User: The target is a bacterial toxin of the BrnT family, and the binder is a nanobody. Where do they meet?

Target sequence: MLDKIEGFDWDDANIGHIVRHAVTPFEVEEVTGGKYVVIPAKTVEWEKRWKLFGKTIFGRYLVVVFTIRRKLFRTVTAYEMNAAERNHYAPQIG

Starting nanobody: QVQLVESGGALVQPGGSLRLSCAASGFTGTIIATRWYRQAPGKEREWVAGIYFAGNRTSYEDSVKGRFTISRDDARNTVYLQMNSLKPEDTAVYYCAAEAIRRGPRYVFYTYWGQGTQVTVSS

Computed backbone of the complex, before any changes:
Amino acid sequence: MLDKIEGFDWDDANIGHIVRHAVTPFEVEEVTGGKYVVIPAKTVEWEKRWKLFGKTIFGRYLVVVFTIRRKLFRTVTAYEMNAAERNHYAPQIG
Amino acid sequence: QVQLVESGGALVQPGGSLRLSCAASGFTGTIIATRWYRQAPGKEREWVAGIYFAGNRTSYEDSVKGRFTISRDDARNTVYLQMNSLKPEDTAVYYCAAEAIRRGPRYVFYTYWGQGTQVTVSS
């Protein structure tokens, strides 16, 4: 799925939003480069969204909600997995 | 030139405290977060704590919650890690890393690392 992405769509709005959730663009890009699980999320205003469950290089487990615009990965929000999410997804991610 | 300099590492007894500093200089972009990592001998480097400059949000790895506190002093461009109730398993080289952005036609993201400071917790 993400092998067709040409880059990331970052602006001050989505950067500021995820930094307030203790996630940086570096960490989002890290998890997309590793082993991850992607599932569909709710479509919002005709725009498909997905959830990516991944781990950073140094061991943070993250959820990234994203959409794809013009072949660019656009982060909508990101946050640390809760305990239930870690229990379910960590074995699949490593 | 961009520099991060850690200091404050020492040999302490179990139950003791240390304060690590991470001083930043020479940055032309905007730092958006500073994080501490540690690496014990024979182990992989692991995330310990982070401070995120929008909203001043902090986050901690489970094994240090309640014992370590990350904070920043904007006037000195310095981030601190207060480490209390130290245990032998906290023995490691501690590294700070700053994550910065530079705006332009495209946003560019950089991570800068310090050289590390040794913390040893032993009788």

Expert: The site is largely helical. It includes the target's hydrophobic Ile15, Val19, Pro25 and Phe26 and acidic Asp12 and Glu27. Target loops add Trp10, Ala22, Thr24 and Phe58, and strands add Arg60 and Glu80. Numbering is sequential along each chain, not by an antibody scheme. All structures and binding outcomes here are predicted, not measured.

User: What happens when binder arginine 35 goes to asparagine?

Expert: The mutation is expected to enhance affinity, and this becomes the parent sequence, the basis for the next round. In CDR1, Arg35 forms a salt bridge with target Glu27 but lies near the positive target Arg60. Asn35 makes no steady contact, so relief of repulsion may outweigh the lost bridge in this setting.

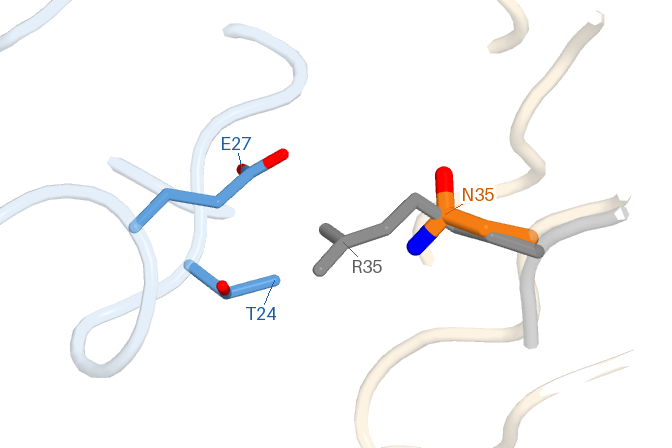
Arginine 35 to asparagine, with the old side chain in gray, the new in orange, and target Thr24 and Glu27 in blue. These views use one predicted model apiece and draw its polar contacts as dashes; the text goes by what most predictions agree on, which may be fewer bonds.

User: And threonine 111 to leucine, in CDR3?

Expert: Predicted affinity rises, and the parent sequence takes up Leu111. Threonine only grazes target Phe26, whereas leucine rests against the ring, plausibly a better hydrophobic match. Binder Glu99 also gains a hydrogen bond to the Phe26 backbone, while binder Tyr107 loses one to the backbone of target Asp12.

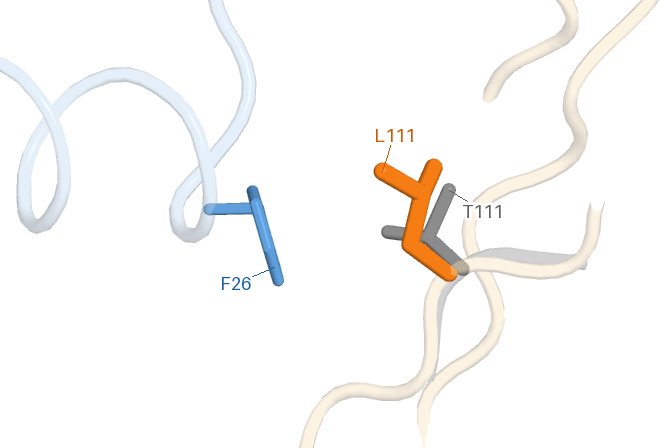
Threonine 111 to leucine, beside target Phe26.

User: What about glutamate 99 to methionine?

Expert: This is expected to reduce affinity sharply. From CDR3, Glu99 lies against target Thr24 and Phe26, hydrogen bonding to the threonine and to the phenylalanine's backbone. Methionine lacks the carboxylate that accepts such bonds, which may be why no reliable binding pose emerges.

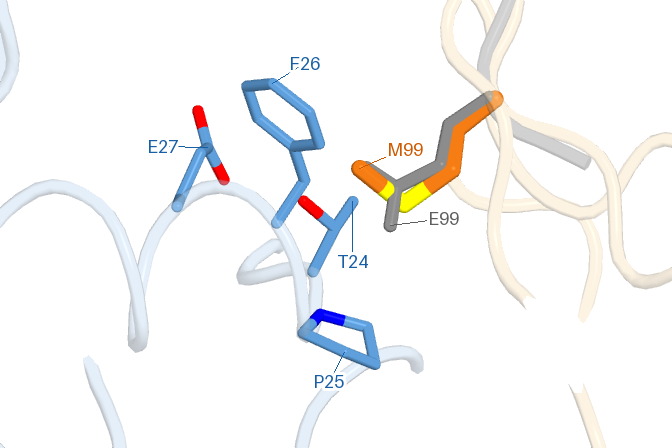
Glutamate 99 to methionine, overlaid on the earlier pose near target Thr24, Pro25, Phe26 and Glu27.

User: How does arginine 103 to tyrosine fare?

Expert: Much weaker binding is predicted. Arg103, in CDR3, forms a salt bridge with target Asp12. The neutral tyrosine finds no lasting partner and the binder shifts, suggesting that the charge pair helps position the loop.

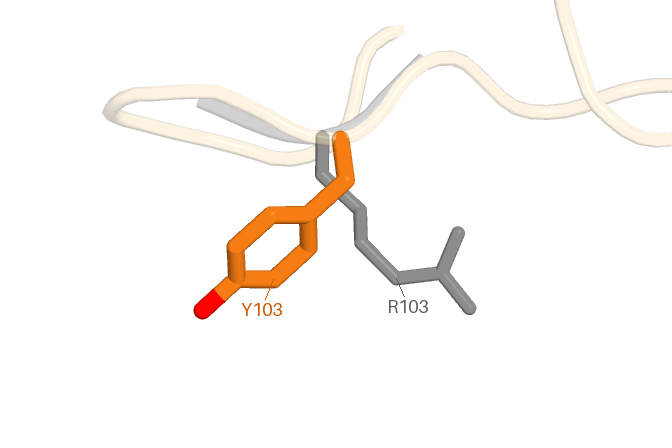
Arginine 103 to tyrosine, with the old binder overlaid on the new pose.

User: And glutamate 99 to tryptophan?

Expert: A large reduction in affinity is expected. The model cannot place this variant with confidence. A bulky indole is probably a poor substitute for the carboxylate that bonds to target Thr24 and the Phe26 backbone.

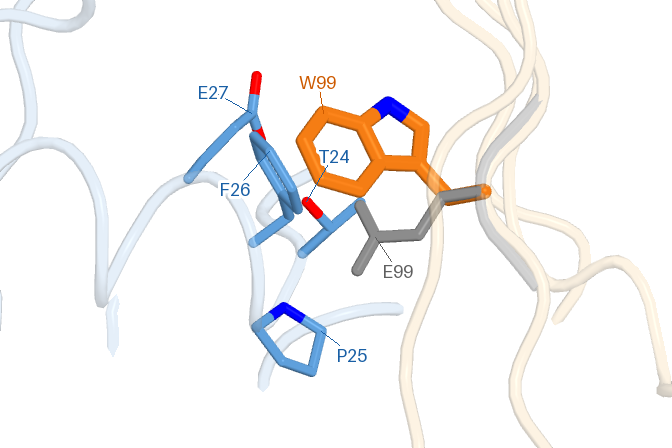
Glutamate 99 to tryptophan, overlaid on the earlier pose near target Thr24 and Phe26.

User: What if tyrosine 52 to histidine comes with phenylalanine 53 to asparagine?

Expert: Together these CDR2 mutations are expected to reduce affinity greatly. Tyr52 covers target Val19, Ala22 and Thr24 and hydrogen bonds to target Arg60, while binder Phe53 only brushes Val19. The variant has no dependable pose, and the two effects cannot be separated.

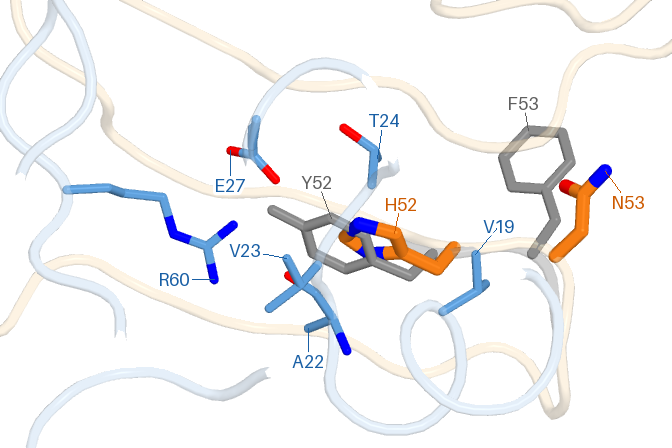
Tyrosine 52 to histidine and phenylalanine 53 to asparagine, near target Val19, Ala22, Thr24 and Arg60.

User: What does tyrosine 107 to aspartate do?

Expert: Predicted affinity falls steeply. Tyr107, in CDR3, spreads over target Trp10, Asp11, Asp12 and Ile15 and hydrogen bonds to Asp12. Aspartate gives up that packing and brings a negative charge near Asp12, which likely repels it. Binder Arg103 also stops packing against Asp12.

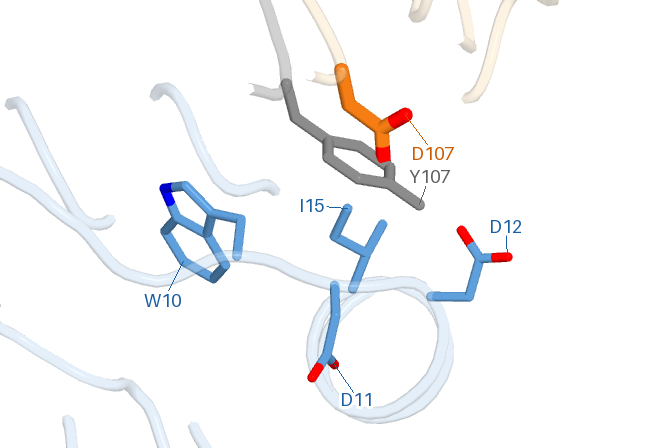
Tyrosine 107 to aspartate, with target Trp10, Asp11, Asp12 and Ile15.

User: And tyrosine 52 to arginine with tyrosine 107 to asparagine?

Expert: The pair is expected to reduce affinity severely, and no convincing complex is found. One ring is removed from the target's Val19 patch and another from its Trp10 and Ile15 patch. Either loss, or both, could be responsible.

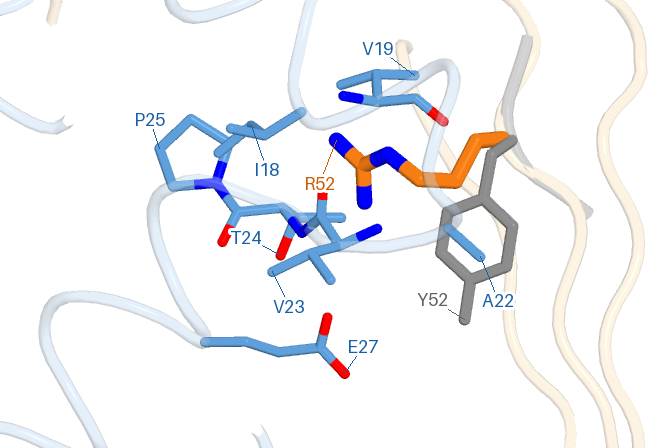
Tyrosine 52 to arginine, overlaid on the earlier pose near target Val19, Ala22 and Thr24.

User: How about tyrosine 52 to methionine alone?

Expert: Binding is predicted to be far weaker. Methionine still touches target Val19, Ala22 and Thr24 and adds Val23, but makes no hydrogen bond to Arg60. Binder Ala54 loses its packing with target Val19, binder Ser59 its bond to target Glu80, and binder Arg103 its packing with target Asp12. Hydrophobic contact alone seems insufficient here.

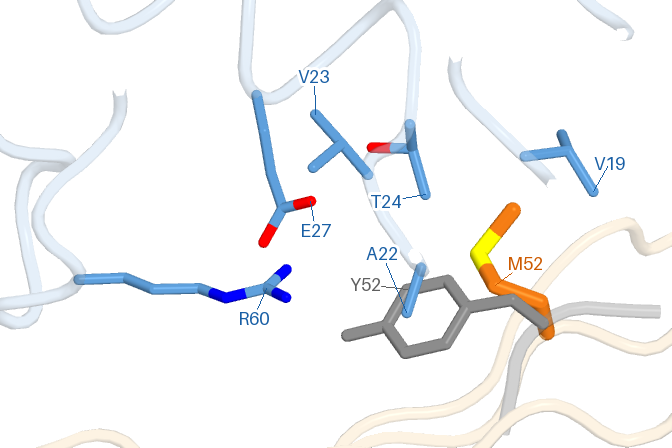
Tyrosine 52 to methionine, with target Val19, Ala22, Val23, Thr24 and Arg60.

User: And tyrosine 52 to asparagine?

Expert: That is expected to reduce affinity heavily, leaving the pose uncertain. Asparagine can hydrogen bond, but is probably too short to cover target Val19 and Ala22 while reaching Arg60.

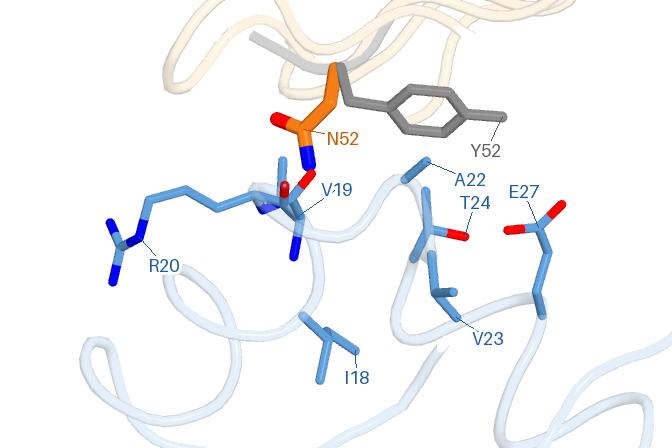
Tyrosine 52 to asparagine, overlaid on the earlier pose near target Val19, Ala22 and Thr24.

User: What comes of arginine 57 to phenylalanine, in CDR2?

Expert: Reduced affinity is expected. Arg57 lies against target Arg20 and Ala22 and hydrogen bonds to the Arg20 backbone. Phenylalanine keeps only the Arg20 packing. Binder Tyr52 gains a bond to the Ala22 backbone, apparently too little compensation, as packing is also lost between binder Trp47 and target Phe58 and between binder Tyr107 and target Trp10.

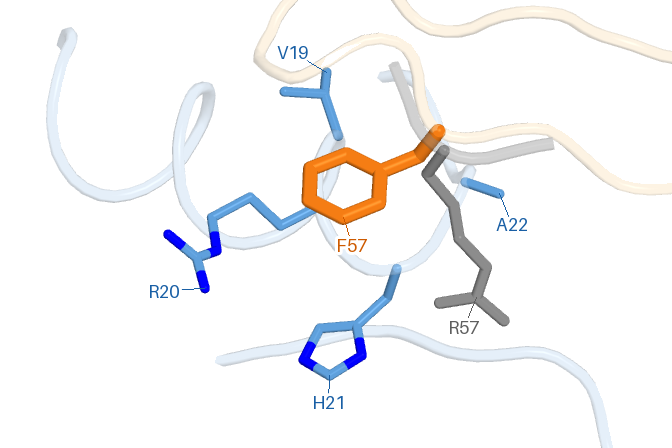
Arginine 57 to phenylalanine, near target Arg20 and Ala22.

User: And serine 59 to tryptophan?

Expert: Expected affinity drops a long way. The small Ser59 of CDR2 hydrogen bonds to target Glu80, whereas tryptophan leans on target Ala22. Its bulk seems to disturb its neighbours: binder Tyr52 loses its bond to target Arg60, and binder Trp47 and Ala54 lose packing with target Phe58 and Val19, respectively.

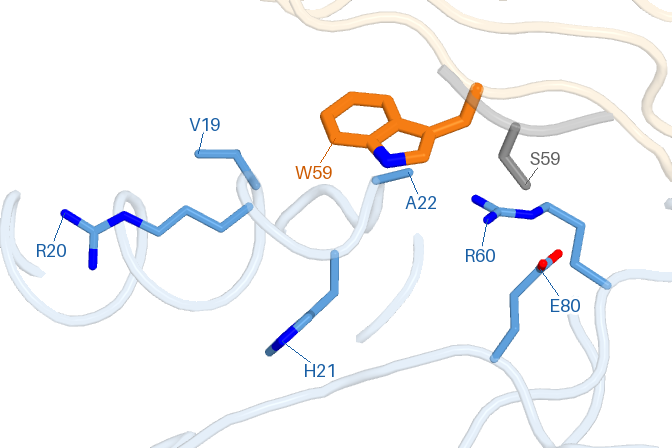
Serine 59 to tryptophan, with target Ala22, Arg60 and Glu80.

User: What about isoleucine 32 to tryptophan plus arginine 103 to phenylalanine?

Expert: This round is expected to reduce affinity greatly, with no trustworthy pose. Ile32, in CDR1, fits against target Val19 and Pro25, where tryptophan may be too large. Phenylalanine cannot keep the salt bridge to target Asp12. How much each mutation costs is unresolved.

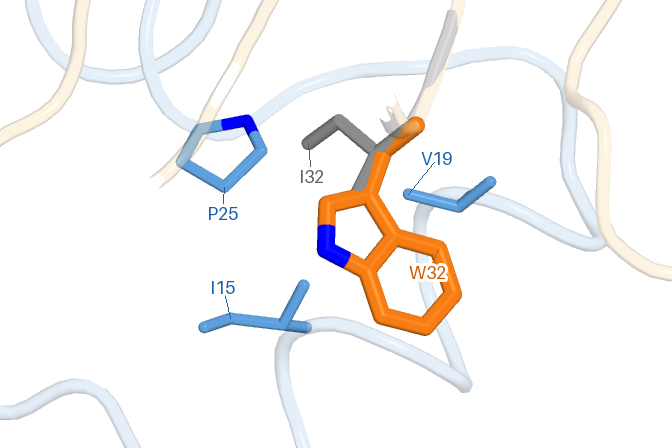
Isoleucine 32 to tryptophan, overlaid on the earlier pose near target Ile15, Val19 and Pro25.

User: And tyrosine 52 to tryptophan with phenylalanine 109 to tyrosine?

Expert: Far lower affinity is predicted, and the binder cannot be placed reliably. Position 52 loses the hydroxyl suited to target Arg60. Position 109, in CDR3, gains one where phenylalanine meets the nonpolar target Trp10, Ile15 and Pro25. Both stay aromatic, yet either might spoil the fit.

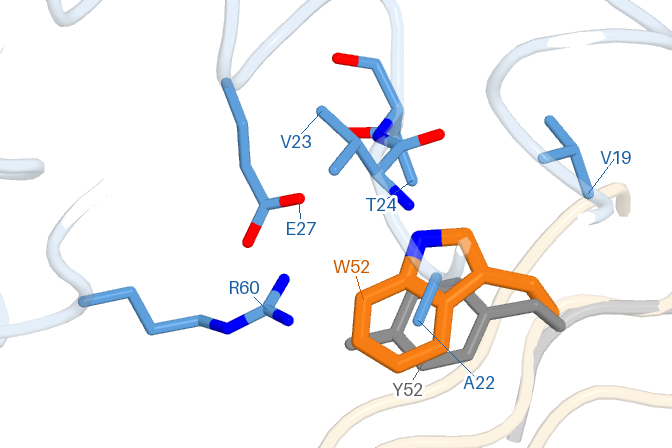
Tyrosine 52 to tryptophan, overlaid on the earlier pose near target Val19, Ala22 and Arg60.

User: How do tyrosine 52 to valine and glutamate 99 to phenylalanine fare together?

Expert: They are expected to reduce affinity drastically. No credible pose remains, perhaps because these nonpolar side chains cannot replace the hydrogen bonds to target Arg60, Thr24 and the Phe26 backbone. The round isolates neither mutation.

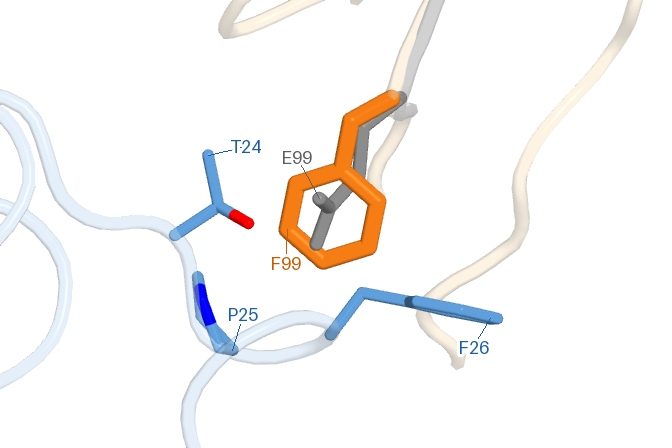
Glutamate 99 to phenylalanine, overlaid on the earlier pose near target Thr24, Pro25 and Phe26.

User: And leucine 111 to methionine?

Expert: Affinity is expected to be essentially unchanged, so the parent sequence keeps Leu111, along with Asn35. Both leucine and methionine rest on target Phe26, which appears to accept either of these similarly sized hydrophobic partners.

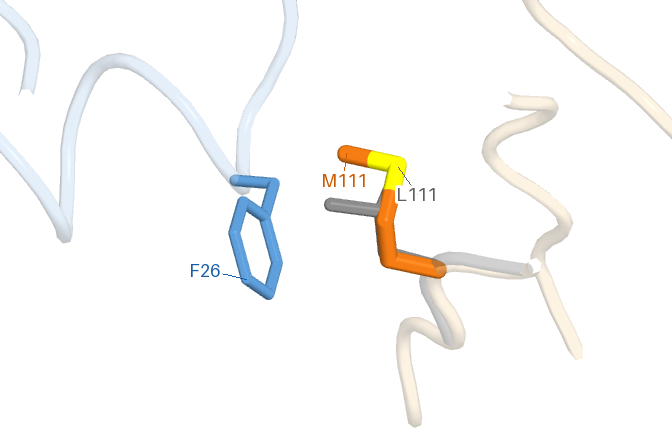
Leucine 111 to methionine, beside target Phe26.

User: What about asparagine 35 to arginine with arginine 57 to proline?

Expert: This pair is expected to enhance affinity, and both mutations enter the parent sequence. Where Asn35 has no steady partner, Arg35 restores the salt bridge to target Glu27 and hydrogen bonds to target Thr24. Pro57 keeps the packing against target Arg20 and Ala22 without the backbone bond. Binder Tyr52 adds contact with target Val23 and a hydrogen bond to Glu27, and binder Ile32 trades target Pro25 for Thr24.

Removing Arg35 is favored in the first round, so its value may depend on its surroundings, and here it shows no close approach to target Arg60. Still, neither mutation can take the credit alone.

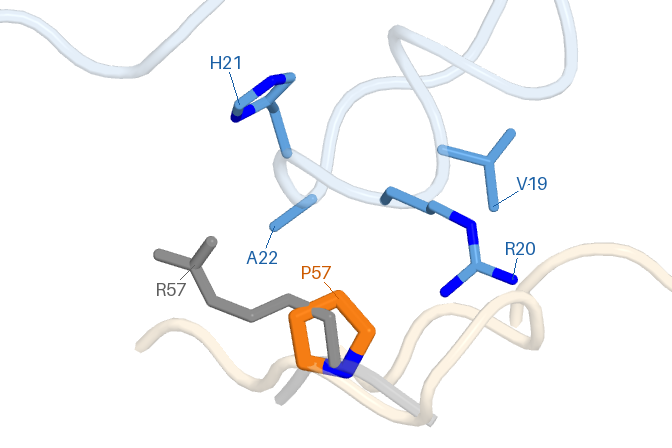
Arginine 57 to proline, near target Arg20 and Ala22.

User: And glutamate 99 to threonine?

Expert: A steep loss of affinity is predicted, with no well-defined pose. Threonine is polar but shorter and uncharged, so it probably cannot engage both target Thr24 and the Phe26 backbone as glutamate does.

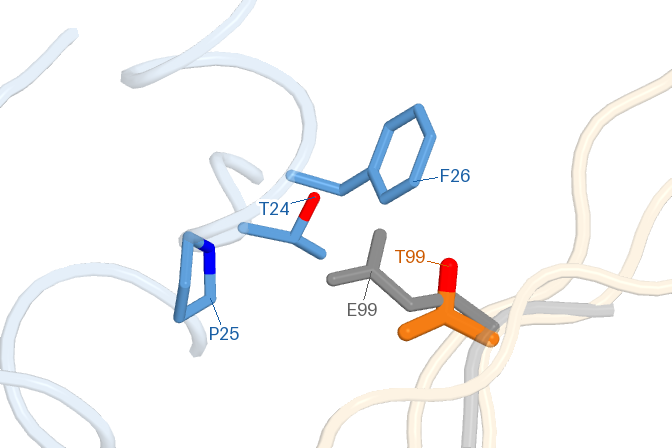
Glutamate 99 to threonine, overlaid on the earlier pose near target Thr24, Pro25 and Phe26.

User: What happens with alanine 54 to aspartate and leucine 111 to serine?

Expert: The combination is expected to reduce affinity. In CDR2, Asp54 keeps alanine's contacts with target Val19 and Arg20 and adds a salt bridge to Arg20. Ser111 still touches target Phe26, though serine offers less nonpolar surface. Binder Ile32 gains contact with Val19, but binder Ile101 leaves target Ile15, and hydrogen bonds vanish between binder Arg35 and target Thr24 and between binder Glu99 and the Phe26 backbone. Those losses may outweigh the new bridge, whichever mutation causes them.

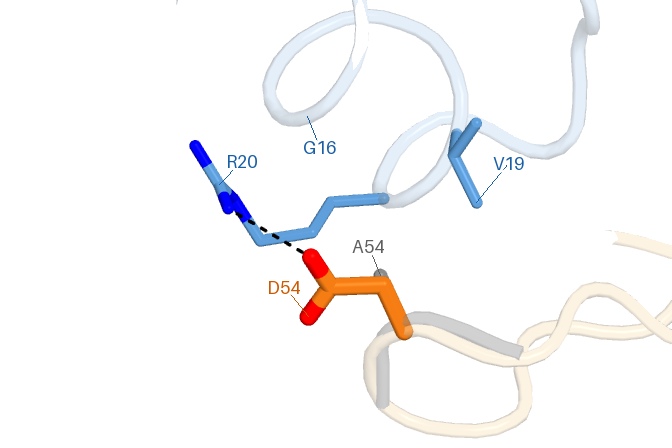
Alanine 54 to aspartate, with target Gly16, Val19 and Arg20.

User: Which design ranks highest overall?

Expert: The one differing from the start by threonine 111 to leucine and arginine 57 to proline. It is predicted to bind far better than the start, through a confidently modelled interface.

Its sequence: QVQLVESGGALVQPGGSLRLSCAASGFTGTIIATRWYRQAPGKEREWVAGIYFAGNPTSYEDSVKGRFTISRDDARNTVYLQMNSLKPEDTAVYYCAAEAIRRGPRYVFYLYWGQGTQVTVSS

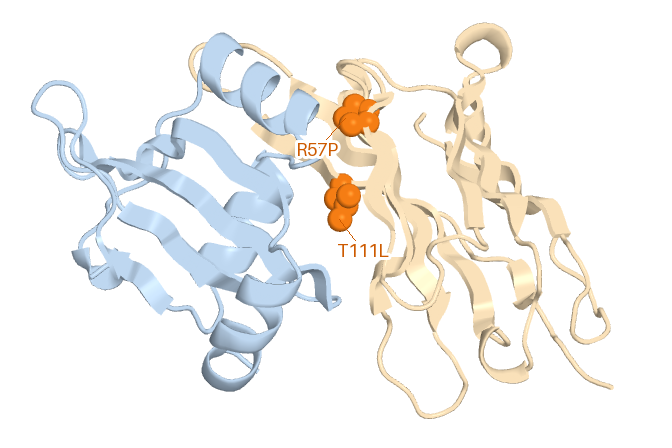
The whole final complex, with the target in pale blue, the binder in pale orange, and binder Pro57 and Leu111 as orange spheres.

User: So what does this target want from a binder?

Expert: In CDR3, the predictions favor glutamate at 99 to bond with target Thr24 and the Phe26 backbone, arginine at 103 to pair with target Asp12, and tyrosine at 107 to cover target Trp10, Asp12 and Ile15. Leucine or methionine at 111 suits target Phe26.

In CDR2, they favor tyrosine at 52, which combines packing with hydrogen bonds to target Glu27 and Arg60, and a small polar serine at 59 beside target Glu80. Proline at 57 is favored together with arginine at 35 in CDR1. Binder Ile32 and Phe109 add nonpolar contact, and framework Tyr37, Arg45, Trp47 and Trp113 surround target Phe58, though no round tests these individually.

The predictions disfavor replacing binder Tyr52 or Glu99, putting an aromatic ring at 57 or 103, crowding position 59, and setting an acid at 107 next to target Asp12.